Reading binder changes against PemK

The target is the bacterial growth inhibitor PemK: MPIFEQGDIVRVPFPYTDRDTRQRRPALVVSKGAIGENAALLWVVMITSAENRPWPGDVRIPDHLKAGLPAPSVVRPVKIATVEAKHVDAVGKVSREVLDEVLRQTNSVIGLITL

The starting design is a 66-residue minibinder: MIKITLKEAEKLTLKRMKKGEKEIEKYRKENPKKDKKDLEEEAEEMWFAFTLPDILLMLQAMRQEQ

The predicted pose of the binder on its target:
């Protein structure tokens, strides 16, 4: 089983009811590896097409092909999720600059949610 | 303030994720005439709504182990 790190891009089964695996979506790992005593969980932020309607806090991935993505994409921090590490597949990685900005935006979203 | 171990929080998180899957499936079954694209969008929003308490629970457990 691969070890996941912050900044890794993975494909997740999403939404769950389509676990027939044909509707996997890219997401960015934002947790420091797998979480929990059994390392079963990851926190991810969903990645979506840059052609979709923009949302506050979106972070553009400037070199999507190098990151392992087929099209221009943004990371959308408002779409944070918990997924099971055993259900995801590795795709690629973002730059440190992109990761740092996503982490900054994710902390802002989490703080707003906990209010 | 409820004290919870990381092991307990992880177990409850997995249980809640399974419950959320069932709620989404129930919603799909209750709306068989609805447009497929609309159902997929709504299932996505339901999934995100189920995720927030899981994140907060895990954060609480991690703080308590410091």

This design has two helices and no reliably predicted way of sitting on PemK. All structures and effects on binding here are a prediction model's presumably reasonable guesses, not measurements. Each step changes the template, meaning the best design so far, which is initially the starting design. PemK residues are marked "target"; all others belong to the binder.

Step 1. Problem: Suppose someone swaps in L6N and E25D. Is that a predicted upgrade for binding? Solution: No, more of a wash. On the first helix, N6 only grazes target E37 and D25 finds no steady partner. Neither appears to supply an anchor, and the template stays.

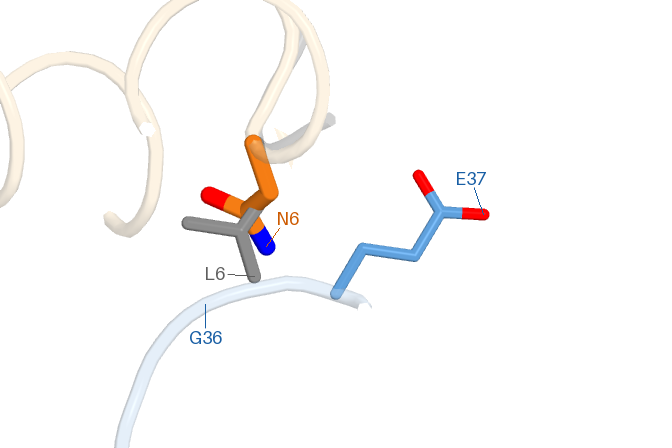
Binder change L6N near target G36 and E37, with the old side chain gray, the new one orange and target residues blue. The close-ups each come from a single predicted structure, whose polar contacts are dashed; the text counts only contacts that most of the models share.

Step 2. Problem: Does the A43L, L56H variant lose or gain predicted affinity? Solution: It gains, and becomes the template. The previously unplaced second helix now rests L43 against target Y16 and H56 against target T114. Leucine offers an aromatic ring more nonpolar surface than alanine does, which may help, but the credit belongs to the pair.

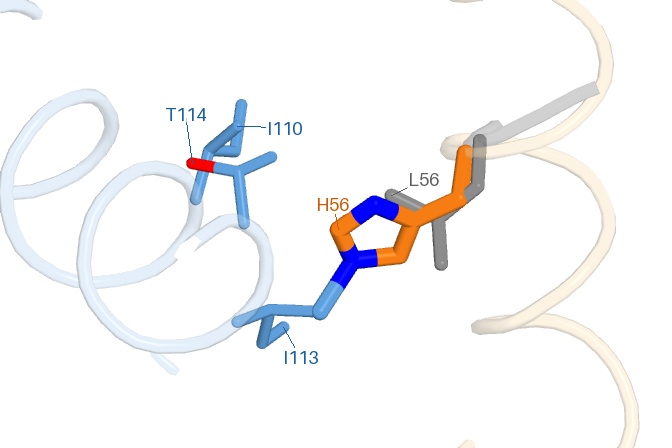
Binder change L56H with target I110, I113 and T114.

Step 3. Problem: Does W47F sacrifice predicted binding strength? Solution: No, strength improves, and F47 is kept. Tryptophan on the second helix touches target P15 and Y16; phenylalanine holds these and also reaches target F14 and A81. The smaller ring probably fits better between the target's loop and strand.

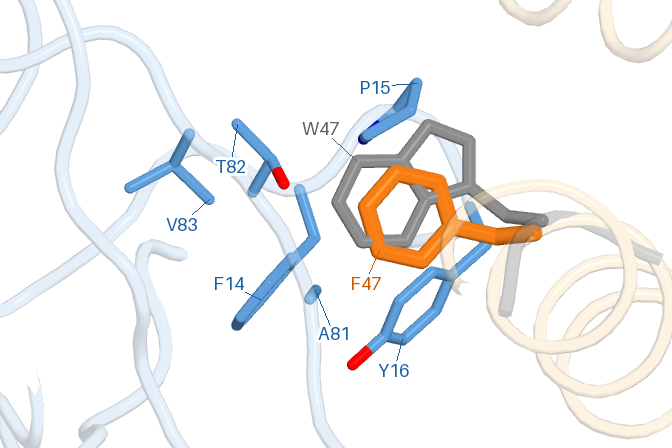
Binder change W47F with target F14, P15, Y16 and A81.

Step 4. Problem: Would E10L with F47M be an upgrade for modelled binding? Solution: No, a large downgrade, so the template stands. E10 hydrogen-bonds to the backbone of target E37, N38 and A40. Leucine lies against target I35, G36 and L41, but its side chain cannot make such bonds. M47 keeps target F14 and P15 while losing target Y16 and A81. Either loss could matter.

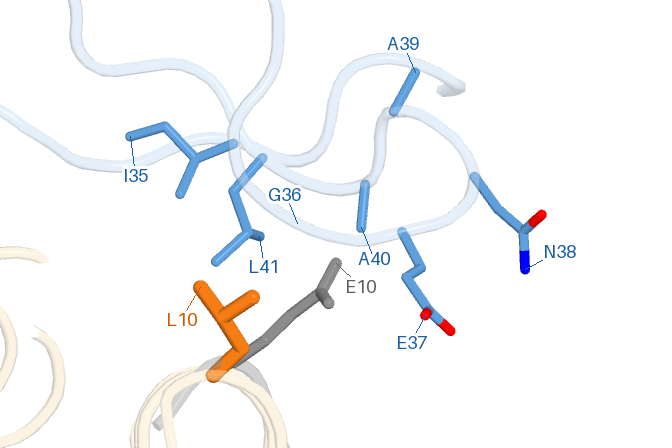
Binder change E10L beside target residues I35 through L41.

Step 5. Problem: Is affinity expected to rise or fall with E44R and L59A? Solution: It falls steeply, and both are discarded. E44 forms a salt bridge with target K79, whereas arginine brings positive charge near the likewise positive target R25. Farther along the second helix, L59 leans on target W43 and I113, while alanine only brushes the tryptophan. Repulsion and lost packing may both contribute.

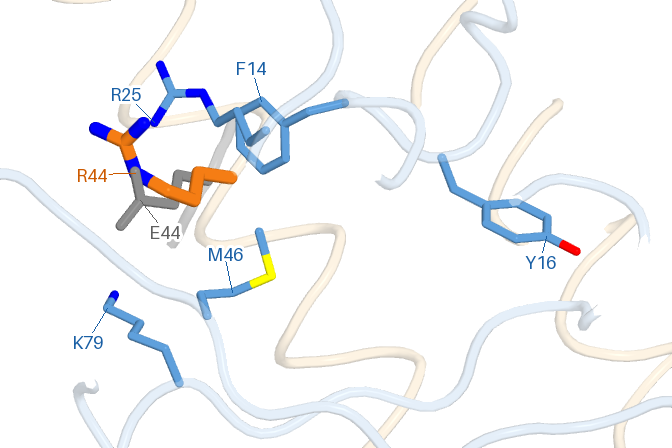
Binder change E44R with target Y16, R25, M46 and K79.

Step 6. Problem: Does T13I cost binding strength in the model? Solution: Yes, and T13 stays. Both side chains touch target L41, so that contact does not explain the result. Elsewhere, despite some new contacts, E10 leaves target L41 and R28 loses its hydrogen bond to the target P15 backbone. The bulkier isoleucine may nudge the first helix.

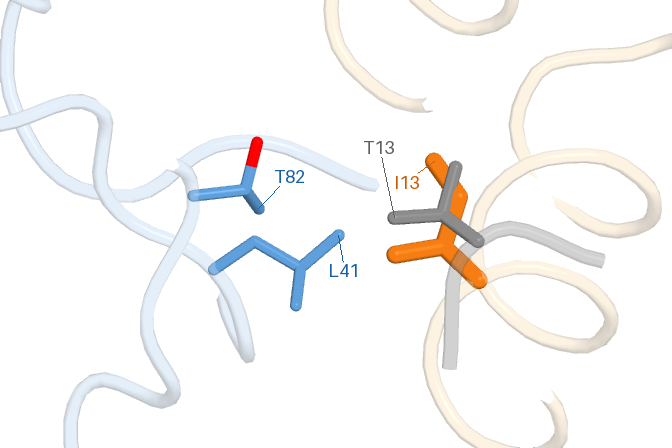
Binder change T13I with target L41 and T82.

Step 7. Problem: Suppose E40I and T51Q go in together. Is an upgrade predicted? Solution: Yes, and both enter the template. Position 40 gives up target Y16 and a salt bridge with target R25 to touch target D18. Q51 preserves threonine's contact with target A81 and hydrogen bond to the target T82 backbone, and also reaches target I80. That longer reach may help, though this step cannot separate the changes.

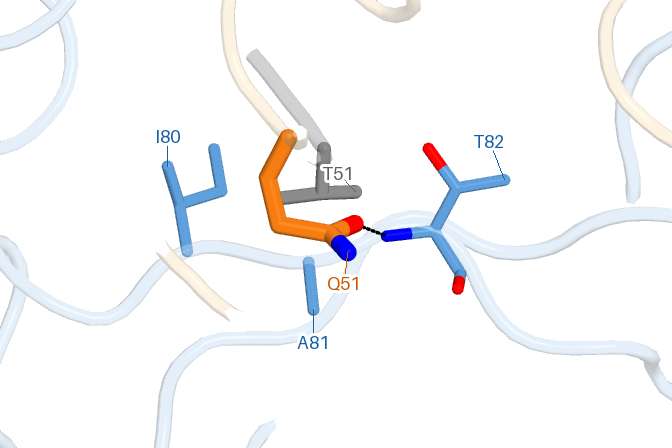
Binder change T51Q with target I80, A81 and T82.

Step 8. Problem: Does the I40V, F47V variant lose or gain computed affinity? Solution: It loses, and is set aside. V40 leaves target D18 and merely skims target R25. Of phenylalanine's partners, V47 retains only target Y16. The binder shifts, and E25 loses its salt bridge with target R19. Valine may be too small at either site or both.

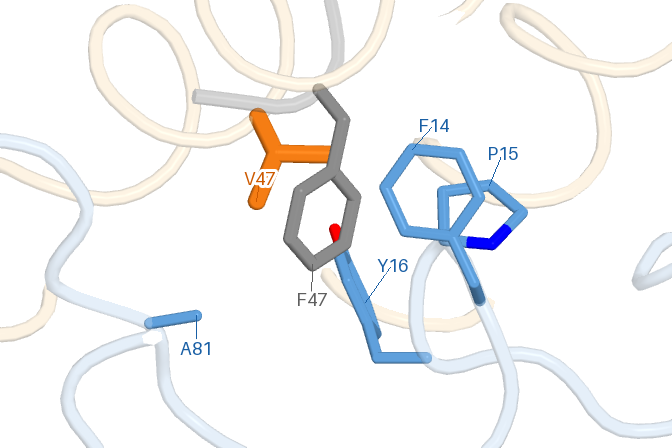
Binder change F47V with target F14, P15, Y16 and A81.

Step 9. Problem: Do Q51S and H56Q sacrifice predicted strength? Solution: Yes, so neither is adopted. Serine still touches target A81 but misses target I80 and the hydrogen bond to target T82. Q56 stays against target I113 but lacks the bond H56 makes to the target I110 backbone in this template. Both replacements are polar, suggesting that reach and geometry matter too.

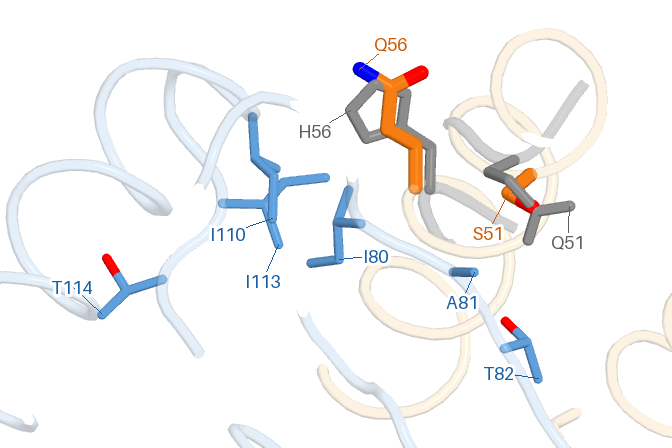
Binder changes Q51S and H56Q with target I80, A81, T82, I110, I113 and T114.

Step 10. Problem: Would swapping in T13S upgrade modelled binding? Solution: No, it is a downgrade, and the template holds. Without threonine's methyl group, serine only grazes target L41 and T82, and M58 also loses target L41. Since isoleucine fares worse too, this spot seems to suit threonine's particular size and shape.

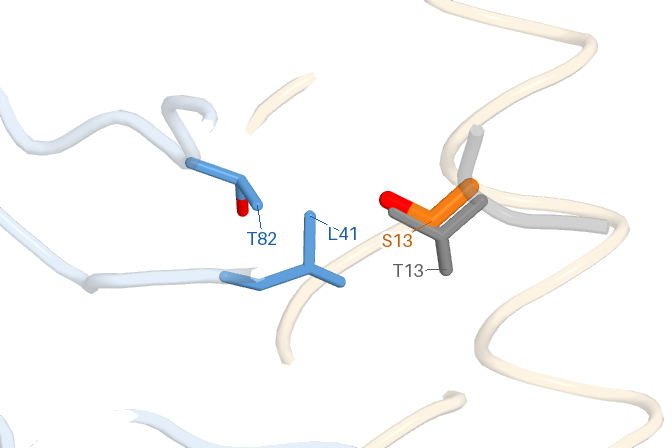
Binder change T13S with target L41 and T82.

Step 11. Problem: Does I40E lose or gain predicted affinity? Solution: It gains, making a new template. Glutamate trades isoleucine's contact with target D18 for target Y16, T17 and the restored salt bridge with target R25, a likely source of the gain. E10 also recovers its bond to the target A40 backbone. This reversal leaves T51Q as the only difference from the step 3 design, so glutamine earns its own credit.

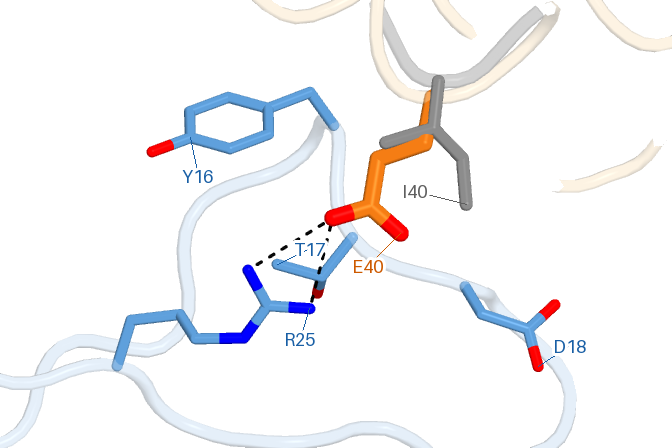
Binder change I40E with target Y16, T17, D18 and R25.

Step 12. Problem: Is M62K expected to sacrifice binding strength? Solution: Yes, and M62 remains. Near the end of the second helix, methionine sits against target I35; lysine leaves it and makes only glancing contact with target W43. A charged tip probably suits this nonpolar patch poorly.

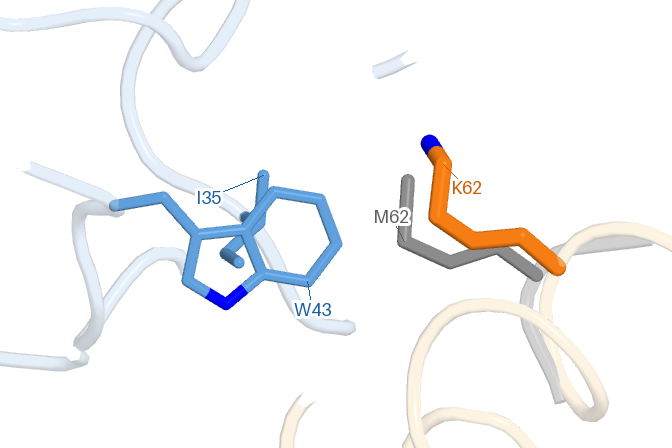
Binder change M62K with target I35 and W43.

Step 13. Problem: Suppose someone introduces E10K and I24H. Is that a computed upgrade? Solution: No, a downgrade, and both are dropped. K10 bonds to the backbone of target E37 but no longer to that of target N38 or A40. Glutamate can accept hydrogen bonds from backbone NH groups, which lysine's side chain cannot. H24 adds target Y16 to isoleucine's contact with target P15. Each change's share of the loss is unknown.

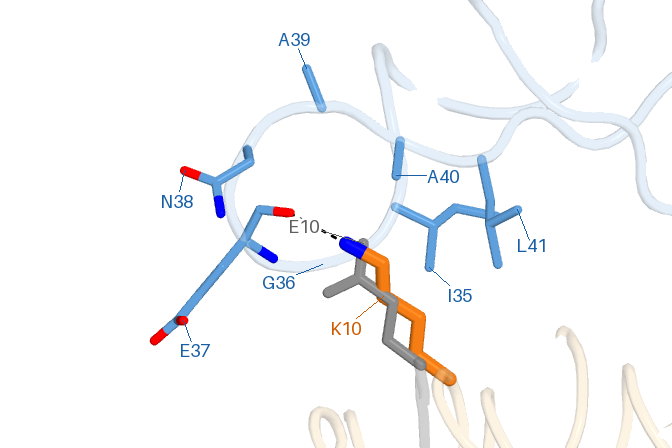
Binder change E10K beside target residues I35 through L41.

Step 14. Problem: Does modelled affinity rise or fall with I24M? Solution: It falls, so I24 stays. Methionine keeps target P15 and adds target Y16, but on the other helix E44 loses target M46, F48 loses target A81 and Q51 loses target I80. Reaching toward the tyrosine, as histidine also does, may disturb the wider fit.

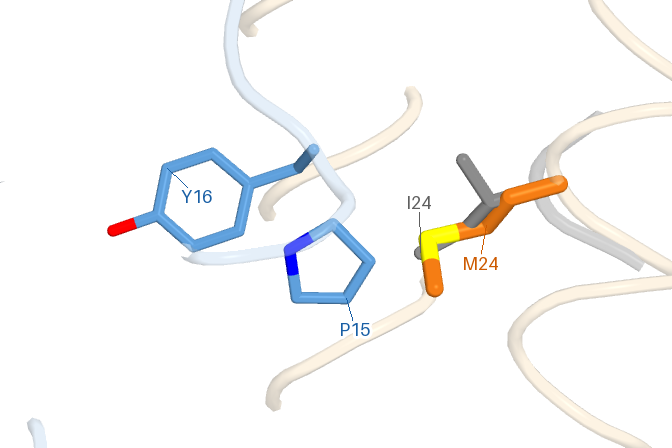
Binder change I24M with target P15 and Y16.

Step 15. Problem: Does M58Q sacrifice predicted binding strength? Solution: Yes, a great deal, and the template is unchanged. M58 nestles among target I35, L41 and W43. Glutamine still touches the tryptophan and hydrogen-bonds to it and target T82, but abandons target I35 and L41. The new bonds apparently cannot repay the lost hydrophobic packing.

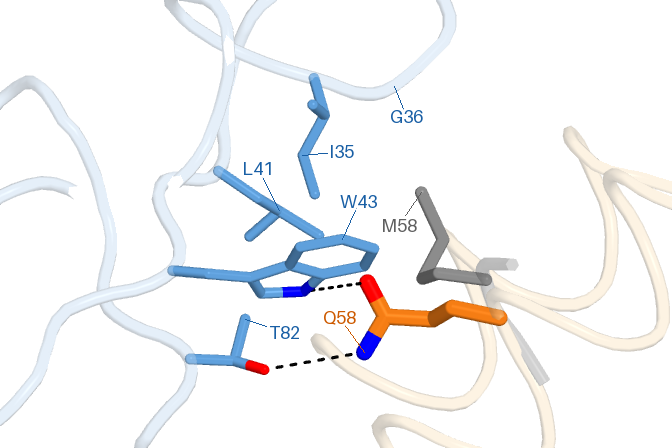
Binder change M58Q with target I35, L41, W43 and T82.

Step 16. Problem: Would F47M alone be a predicted upgrade? Solution: No, a large downgrade, so F47 stays. As in step 4, methionine holds target F14 and P15 but loses target Y16 and A81. R28 also loses its bonds to the backbone of target P15 and T17. A flexible chain seems a poor substitute for the flat ring, and this change could explain the earlier loss even without E10L.

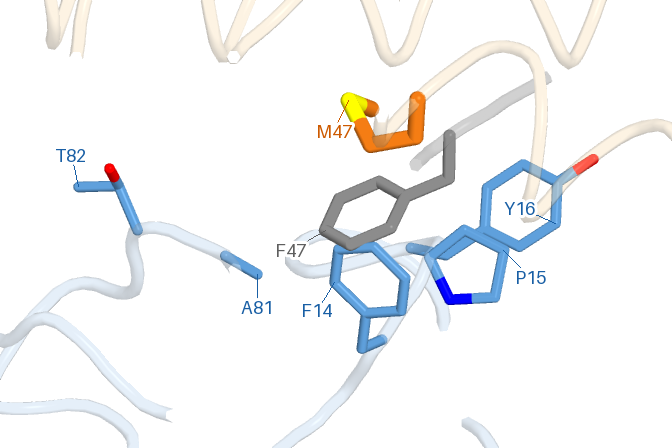
Binder change F47M with target F14, P15, Y16 and A81.

The best design overall comes from step 11 and carries A43L, W47F, T51Q and L56H. It is predicted to bind far better than the start, with a confidently modelled interface.

Its sequence is: MIKITLKEAEKLTLKRMKKGEKEIEKYRKENPKKDKKDLEEELEEMFFAFQLPDIHLMLQAMRQEQ

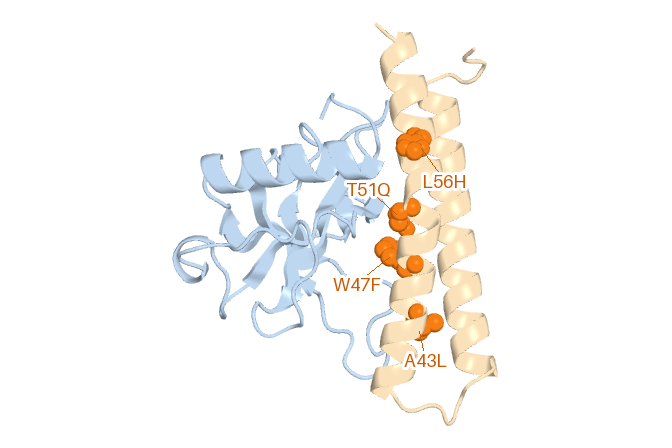
The whole final complex, with the target pale blue, the binder pale orange and side chains that differ from the start as orange spheres.

What does PemK want from a binder? The predictions favor phenylalanine at 47, spanning target F14, P15, Y16 and A81, and glutamine at 51, reaching target I80 and the backbone of target T82. They favor nonpolar methionines at 58 and 62 near target I35, and glutamate at 40 opposite target R25. On the first helix, they prefer threonine at 13 against target L41 and isoleucine at 24 against target P15.

Evidence from paired changes is less direct. It supports E10 and H56 for backbone hydrogen bonds, E44 opposite target K79, and L43 and L59 against target Y16 and W43 respectively.

The predictions argue against tryptophan or methionine at 47, polar or charged replacements at 58 and 62, resizing position 13 and, more tentatively, positive charge near target R25. An added contact or hydrogen bond is no assurance of a gain when existing packing is lost.